The target is a DUF4164 family protein from a Gemmatimonadota bacterium, and the sequence used here may be just one domain of it. The site runs along a helical stretch near its C-terminus, where leucines, isoleucines and a valine sit among charged residues.

Target sequence: MSNRGGERSAASHVPALAPLETAVERAIEEVRAVRERAAEAEARAERNEQLLRQFVDGREDPGALASRVAELEAENEGLRARIEQGRESVDRILASIRFLEERR

The starting design is a 76-residue minibinder that meets the site with two helices: PSPLEENRRRYRRFYDQLAASLASNEAAVAAIEARREAGDDDDDDDDDEEDERTLAKASANLDELQRKLDEMEKVL

The predicted pose of the binder on its target:
């Protein structure tokens, strides 16, 4: 004869205990929700910290990035100059074609 | 290769194709011009028809190249 059943039976038959059990269940759910949000925030912080360490360790060094951007910008300027030269060539050849078409 | 480097390779291939197309069309037009300067009394109607087709094709190719140049400049 264990003391198990007597405690539970007495508590369950008192009407004031039902509102208390509901309040406890709500509190447990709230604690679980807060813990879940905290775990998600910690996982995000760990991913962010790992990304920052890779950045600081020089894989994506800010100075190297700035030099790479400057190099690419200089090449884009060169590409624009070549596009303009191509337009001038197109215009010149089209003018030659119009001249030849007007004369027979 | 990074996305920027891949775009750079794409633009370089475009420039090589552009230069080749310009050279080809320029040579075709120059050949017609040189023939007319050398032989002013050309009575051959078949040559005139071929020249007209060649000039029309060159003009269409150059219009398309001009359109592609305009599109590429907007992307840069």
């Amino acid at each position: 004869m264990s003391n198990r059943g007597g405690e539970r039976s007495a508590a369950s038959h008192v009407p004031a205990l039902a509102p208390l059990e509901t309040a406890v269940e709500r509190a447990i759910e709230e604690v679980r929700a807060v813990r879940e949000r905290a775990a998600e925030a910690e996982a995000r912080a760990e991913r962010n910290e790992q990304l920052l360490r890779q950045f600081v360790d020089g894989r994506e060094d800010p100075g190297a990035l700035a030099s790479r951007v400057a190099e690419l910008e200089a090449e884009n300027e060169g590409l624009r100059a070549r596009i303009e030269q191509g337009r001038e060539s197109v215009d010149r050849i089209l003018a030659s074609i119009r001249f030849l078409e007007e004369r027979r | 290769p990074s996305p920027l480097e891949e775009n750079r390779r794409r633009y370089r291939r475009f420039y090589d194709q552009l230069a080749a197309s310009l050279a080809s069309n320029e040579a075709a037009v120059a050949a017609i011009e040189a023939r007319r300067e050398a032989g002013d009394d050309d009575d051959d109607d078949d040559d005139d028809e071929e020249d007209e087709r060649t000039l029309a094709k060159a003009s269409a190719n150059l219009d398309e190249l001009q359109r592609k140049l305009d599109e590429m400049e907007k992307v840069l």

All the structures and outcomes below come from computation, and none from experiment.

What does Y15L do in the binder's first helix? The design ranks better and becomes the running best. Tyr15 lay against the target's Leu79, Arg82 and Ile83 and hydrogen-bonded to the Leu79 backbone. Leu15 still touches Leu79 and Arg82, and its backbone hydrogen-bonds to Arg82. Elsewhere in the binder, Leu4 loses the target's Leu72, while Asp16 gains a salt bridge to Arg82. The smaller side chain may leave room for that pairing.

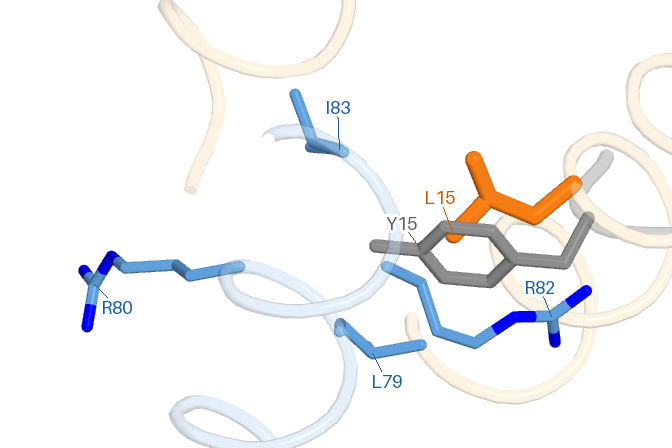
Y15L beside target Leu79, Arg80, Arg82 and Ile83, with the old side chain gray, the new one orange and target residues blue. The close-ups each come from a single predicted structure, whose polar contacts are dashed; the text goes by what most predictions agree on, which may be fewer bonds.

How does R8K+E26D+A58S compare? Predicted affinity is about the same, so the running best stands. The pose shifts, and Lys8 trades Arg8's contacts with target Leu72 and Glu75, salt bridge included, for a hydrogen bond to Asn76 and contact with Leu79. Asp26, like Glu26, pairs with target Arg92 and touches Ile93, although binder Val29 loses Ile93. Position 58 only grazes target Ile97 either way.

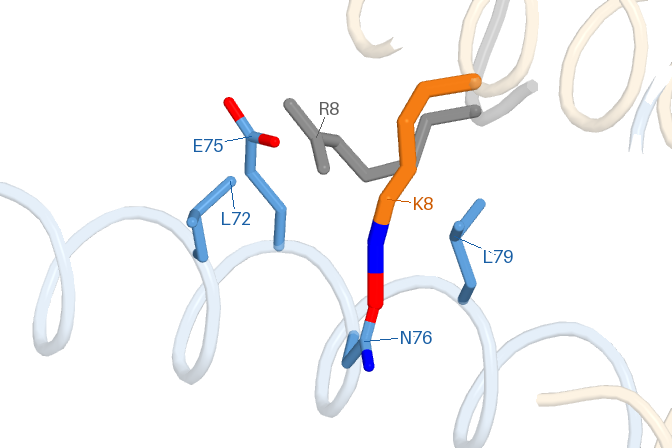
R8K near target Leu72, Glu75, Asn76 and Leu79, with the old binder overlaid on the new pose.

What happens with D16W+D70E+E73I? The modelled interaction gets weaker. Trp16 loses the salt bridge to target Arg82, and Glu70 and Ile73 both lose theirs to Arg87, though Ile73 rests against Ile83 and Arg87. Binder Gln66 gains a hydrogen bond to target Asp91. The lost charge pairs are the likely cost, but no one swap can be blamed.

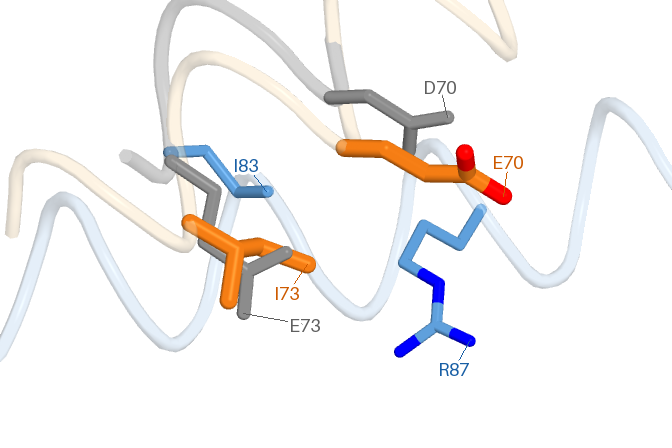
E73I and D70E with target Ile83 and Arg87.

And D16E on its own? It ranks worse. Glu16 keeps the charge but only brushes target Arg82, which suggests that this salt bridge depends on aspartate's shorter reach. Binder Arg8 also ends up near the like-charged target Arg68, and Val29 loses target Ile93.

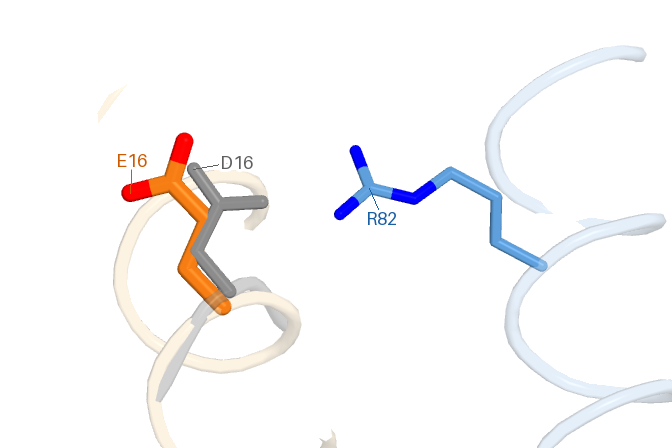
D16E beside target Arg82.

What comes of L22I, midway along the first helix? Predicted affinity rises, and this is the new running best. Leu22 touched target Gly86, Ser89 and Val90, while Ile22 keeps only Gly86 and Val90. Binder Gln66 also hydrogen-bonds to target Asp91. The contacts don't fully explain the gain, though a compact, branched side chain may sit more snugly over the glycine.

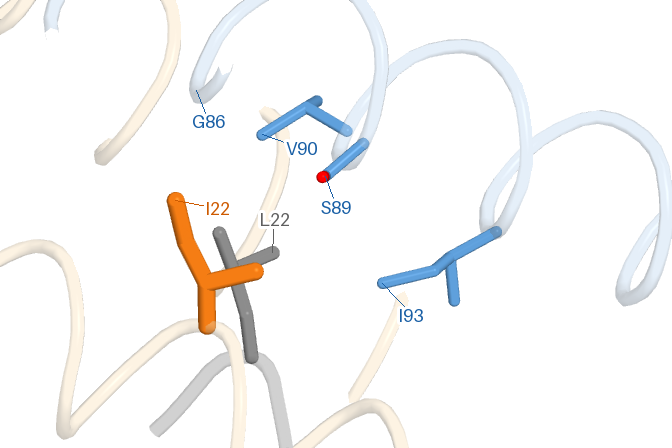
L22I among target Gly86, Ser89, Val90 and Ile93.

Where does R8T+V29I+L76I lead? The design ranks far worse and takes a different pose. Thr8 leaves target Leu72 and Glu75 for Ile93 and Leu94, while Ile29 moves from Ile93 and Ile97 to the target's Leu72 and Glu73. Ile76 gives up target Leu79 and Arg80 and just skims Leu20. This round can't show which swap upsets the arrangement.

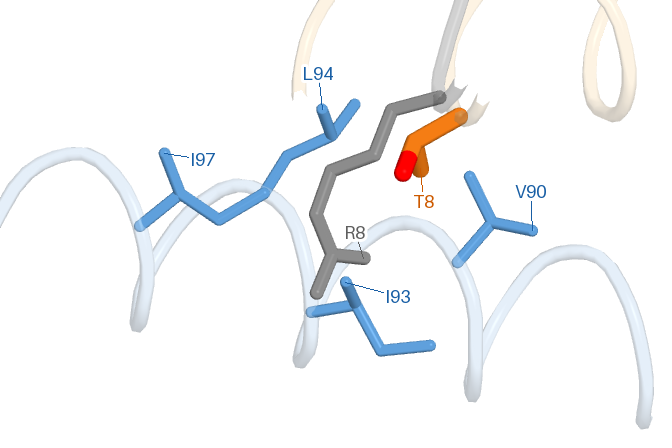
R8T near target Val90, Ile93, Leu94 and Ile97, with the old binder overlaid on the new pose.

How does A58W fare in the second helix? Predicted affinity falls sharply, and the binder can no longer be placed reliably. Ala58 only grazed target Ile97. Serine was tolerated here as part of an earlier round, so the likely problem is too little room for tryptophan.

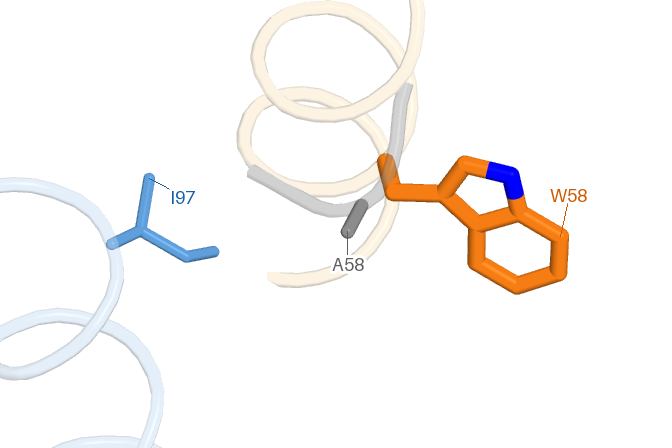
A58W by target Ile97, with the variant overlaid on the earlier pose.

What about A19Y+L55I+L76I? It ranks worse. Ala19 hardly reached target Arg82, whereas Tyr19 touches Arg82 and Gly86 and hydrogen-bonds to both backbones. Ile55 adds target Glu101 to Ile97 and Leu100, and Ile76 keeps Leu76's contacts. Binder Ile32 and Glu33 pick up target Leu100 and Ser96 respectively. Glu26 does lose its salt bridge to target Arg92, which may outweigh these additions.

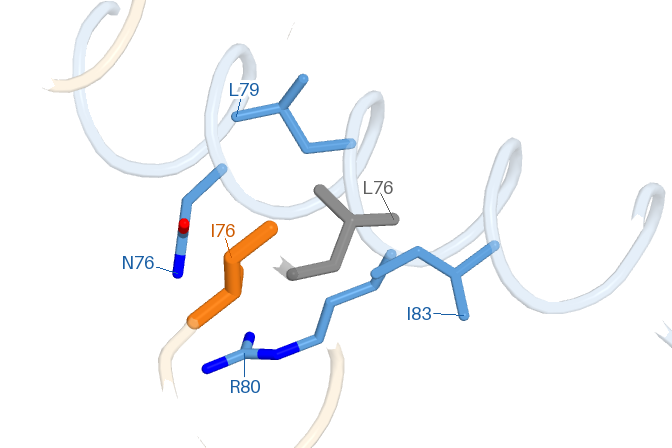
L76I with target Asn76, Leu79, Arg80 and Ile83.

What is the effect of R8N? The ranking hardly moves, and the swap is not kept. Asn8 gives up the salt bridge to target Glu75 but still touches that residue, reaches Leu79 and hydrogen-bonds to the Leu72 backbone. Binder Glu5 and Leu76 gain target Leu72 and Ile83 respectively. As the lysine variant hinted, this salt bridge seems replaceable.

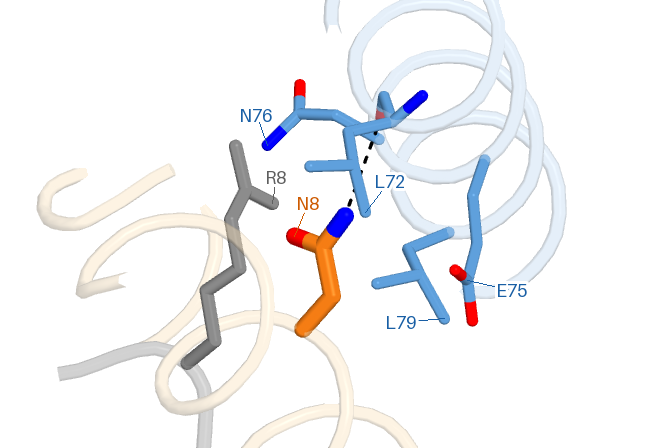
R8N among target Leu72, Glu75, Asn76 and Leu79.

How does the design respond to V29M? The modelled interaction gets much weaker, with no dependable pose to inspect. Val29 sat against target Ile93 and Ile97. Methionine is also hydrophobic but longer, so the spot may be cut to valine's size.

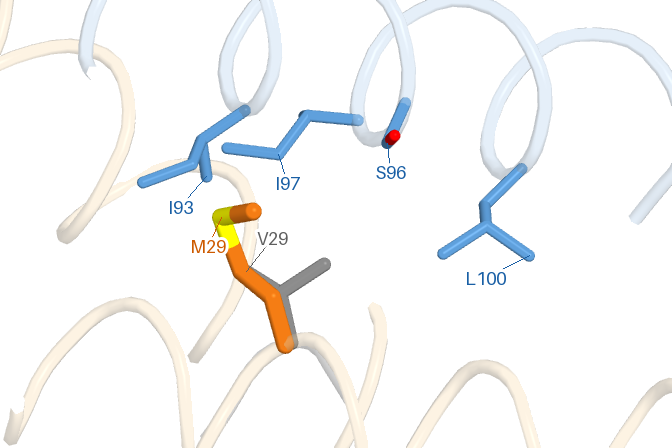
V29M near target Ile93, Ser96, Ile97 and Leu100, with the variant overlaid on the earlier pose.

What does L62F bring? A large drop in predicted affinity follows, and the pose becomes uncertain. Leu62 nestled among target Val90, Ile93 and Leu94, where a rigid aromatic ring probably fits poorly.

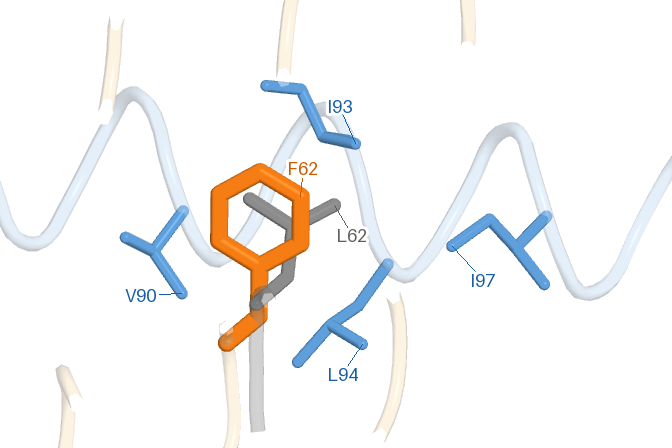
L62F among target Val90, Ile93, Leu94 and Ile97.

How about R8F? It ranks far worse, in a different pose. Phe8 abandons target Leu72 and Glu75 for Ile93, Leu94 and Ile97, much as Thr8 did. Lysine and asparagine stayed at the original end of the site, so a strongly polar side chain here may help keep the binder oriented.

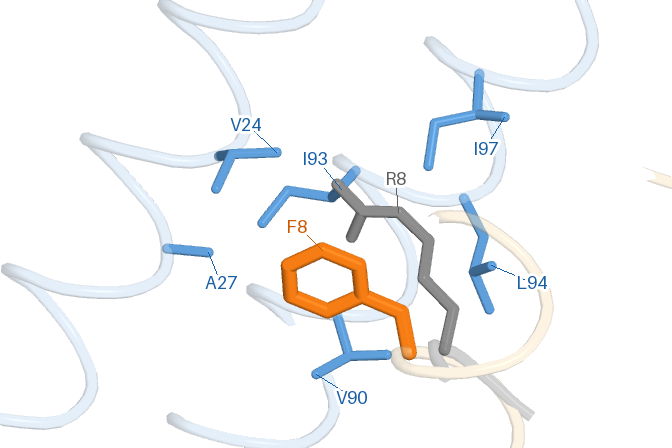
R8F near target Val90, Ile93, Leu94 and Ile97, with the old binder overlaid on the new pose.

What follows from D16S+L62Y+L69F? Predicted affinity drops steeply, and the binder's placement is unclear. The swaps remove the acid that paired with target Arg82 and put rings in place of both Leu62 and Leu69, the latter of which lay against target Ile83, Gly86 and Arg87. The result fits the earlier rounds at 16 and 62 but doesn't isolate any swap.

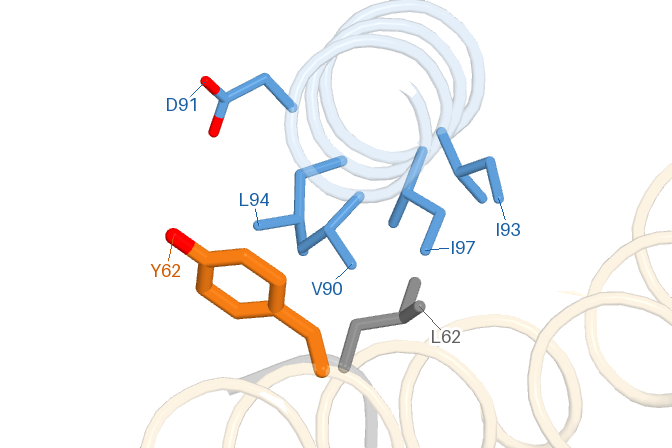
L62Y near target Val90, Asp91, Ile93, Leu94 and Ile97, with the variant overlaid on the earlier pose.

What changes with I22Q? The design ranks far worse and yields no trustworthy pose. Ile22 covered target Gly86 and Val90, as leucine did before it. Glutamine would probably bury a polar amide there with no good partner.

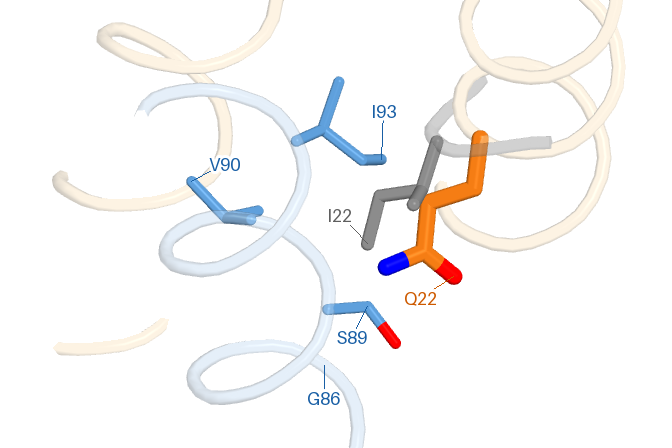
I22Q near target Gly86, Ser89, Val90 and Ile93, with the variant overlaid on the earlier pose.

How does L4P play out? The modelled interaction weakens greatly, and the pose is left in doubt. Leu4 touched target Leu72, but the first round improved while losing that contact. Proline may instead disturb the start of the binder's helix, though the contacts can't confirm this.

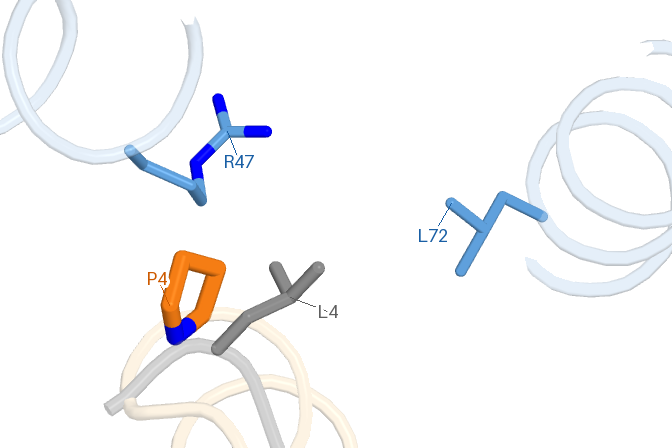
L4P with target Arg47 and Leu72, with the variant overlaid on the earlier pose.

What does S24A+E26D+Q66L do? Predicted affinity rises, making this the running best. Position 24 has no lasting target contact before or after, and Asp26 keeps target Arg92 and Ile93. Leu66 drops Gln66's hydrogen bond to target Asp91, stays on Val90 and adds Arg87, while binder Leu15 loses target Leu79. Leucine may extend the hydrophobic face and alanine may steady the helix, but their effects can't be separated.

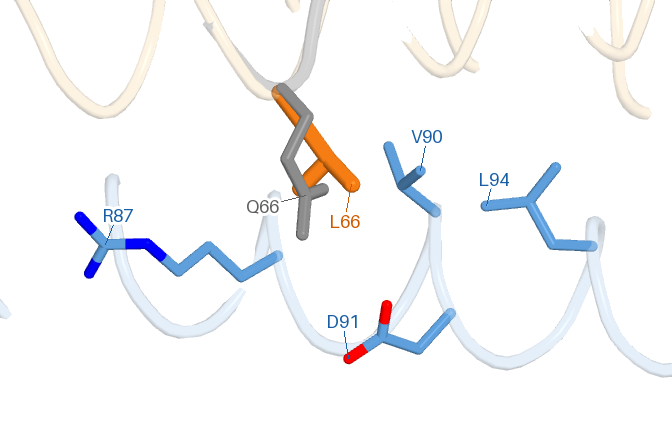
Q66L near target Arg87, Val90, Asp91 and Leu94, with the old binder overlaid on the new pose.

The best design overall carries Y15L+L22I+S24A+E26D+Q66L. It ranks far better than the start, and its interface is predicted with confidence.

Final sequence: PSPLEENRRRYRRFLDQLAASIAANDAAVAAIEARREAGDDDDDDDDDEEDERTLAKASANLDELLRKLDEMEKVL

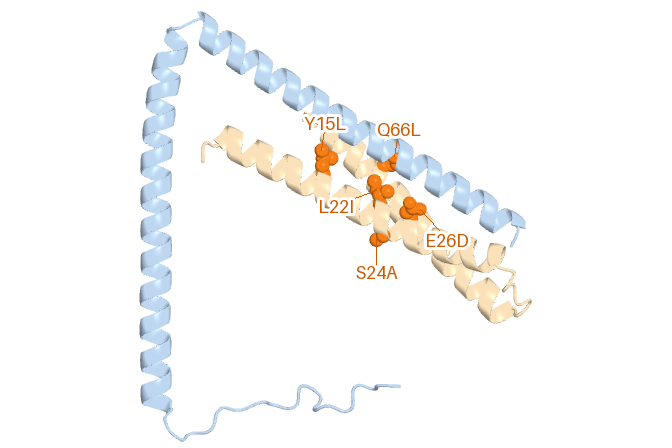
The final complex, with the target pale blue, the binder pale orange and side chains that differ from the start as orange spheres.

So what does this target want? The predictions favor modestly sized aliphatic side chains along the stripe from its Leu79 to Leu100. On the binder, that means Leu15 by Arg82 and Ile83, Ile22 over Gly86 and Val90, Val29 against Ile93 and Ile97, and Leu62 among Val90, Ile93 and Leu94, with Leu55, Leu66 and Leu69 alongside. They also favor acids facing the target's arginines: binder Asp16 for Arg82, Asp70 and Glu73 for Arg87, and either acid at 26 for Arg92. Binder position 8 appears to accept arginine, lysine or asparagine, and 58 a small residue.

The predictions argue against aromatic rings at binder positions 8, 58 and 62, methionine at 29, glutamine at 22, proline at 4 and even glutamate at 16. In these models, a close fit and well-placed charges seem to matter more than extra contacts.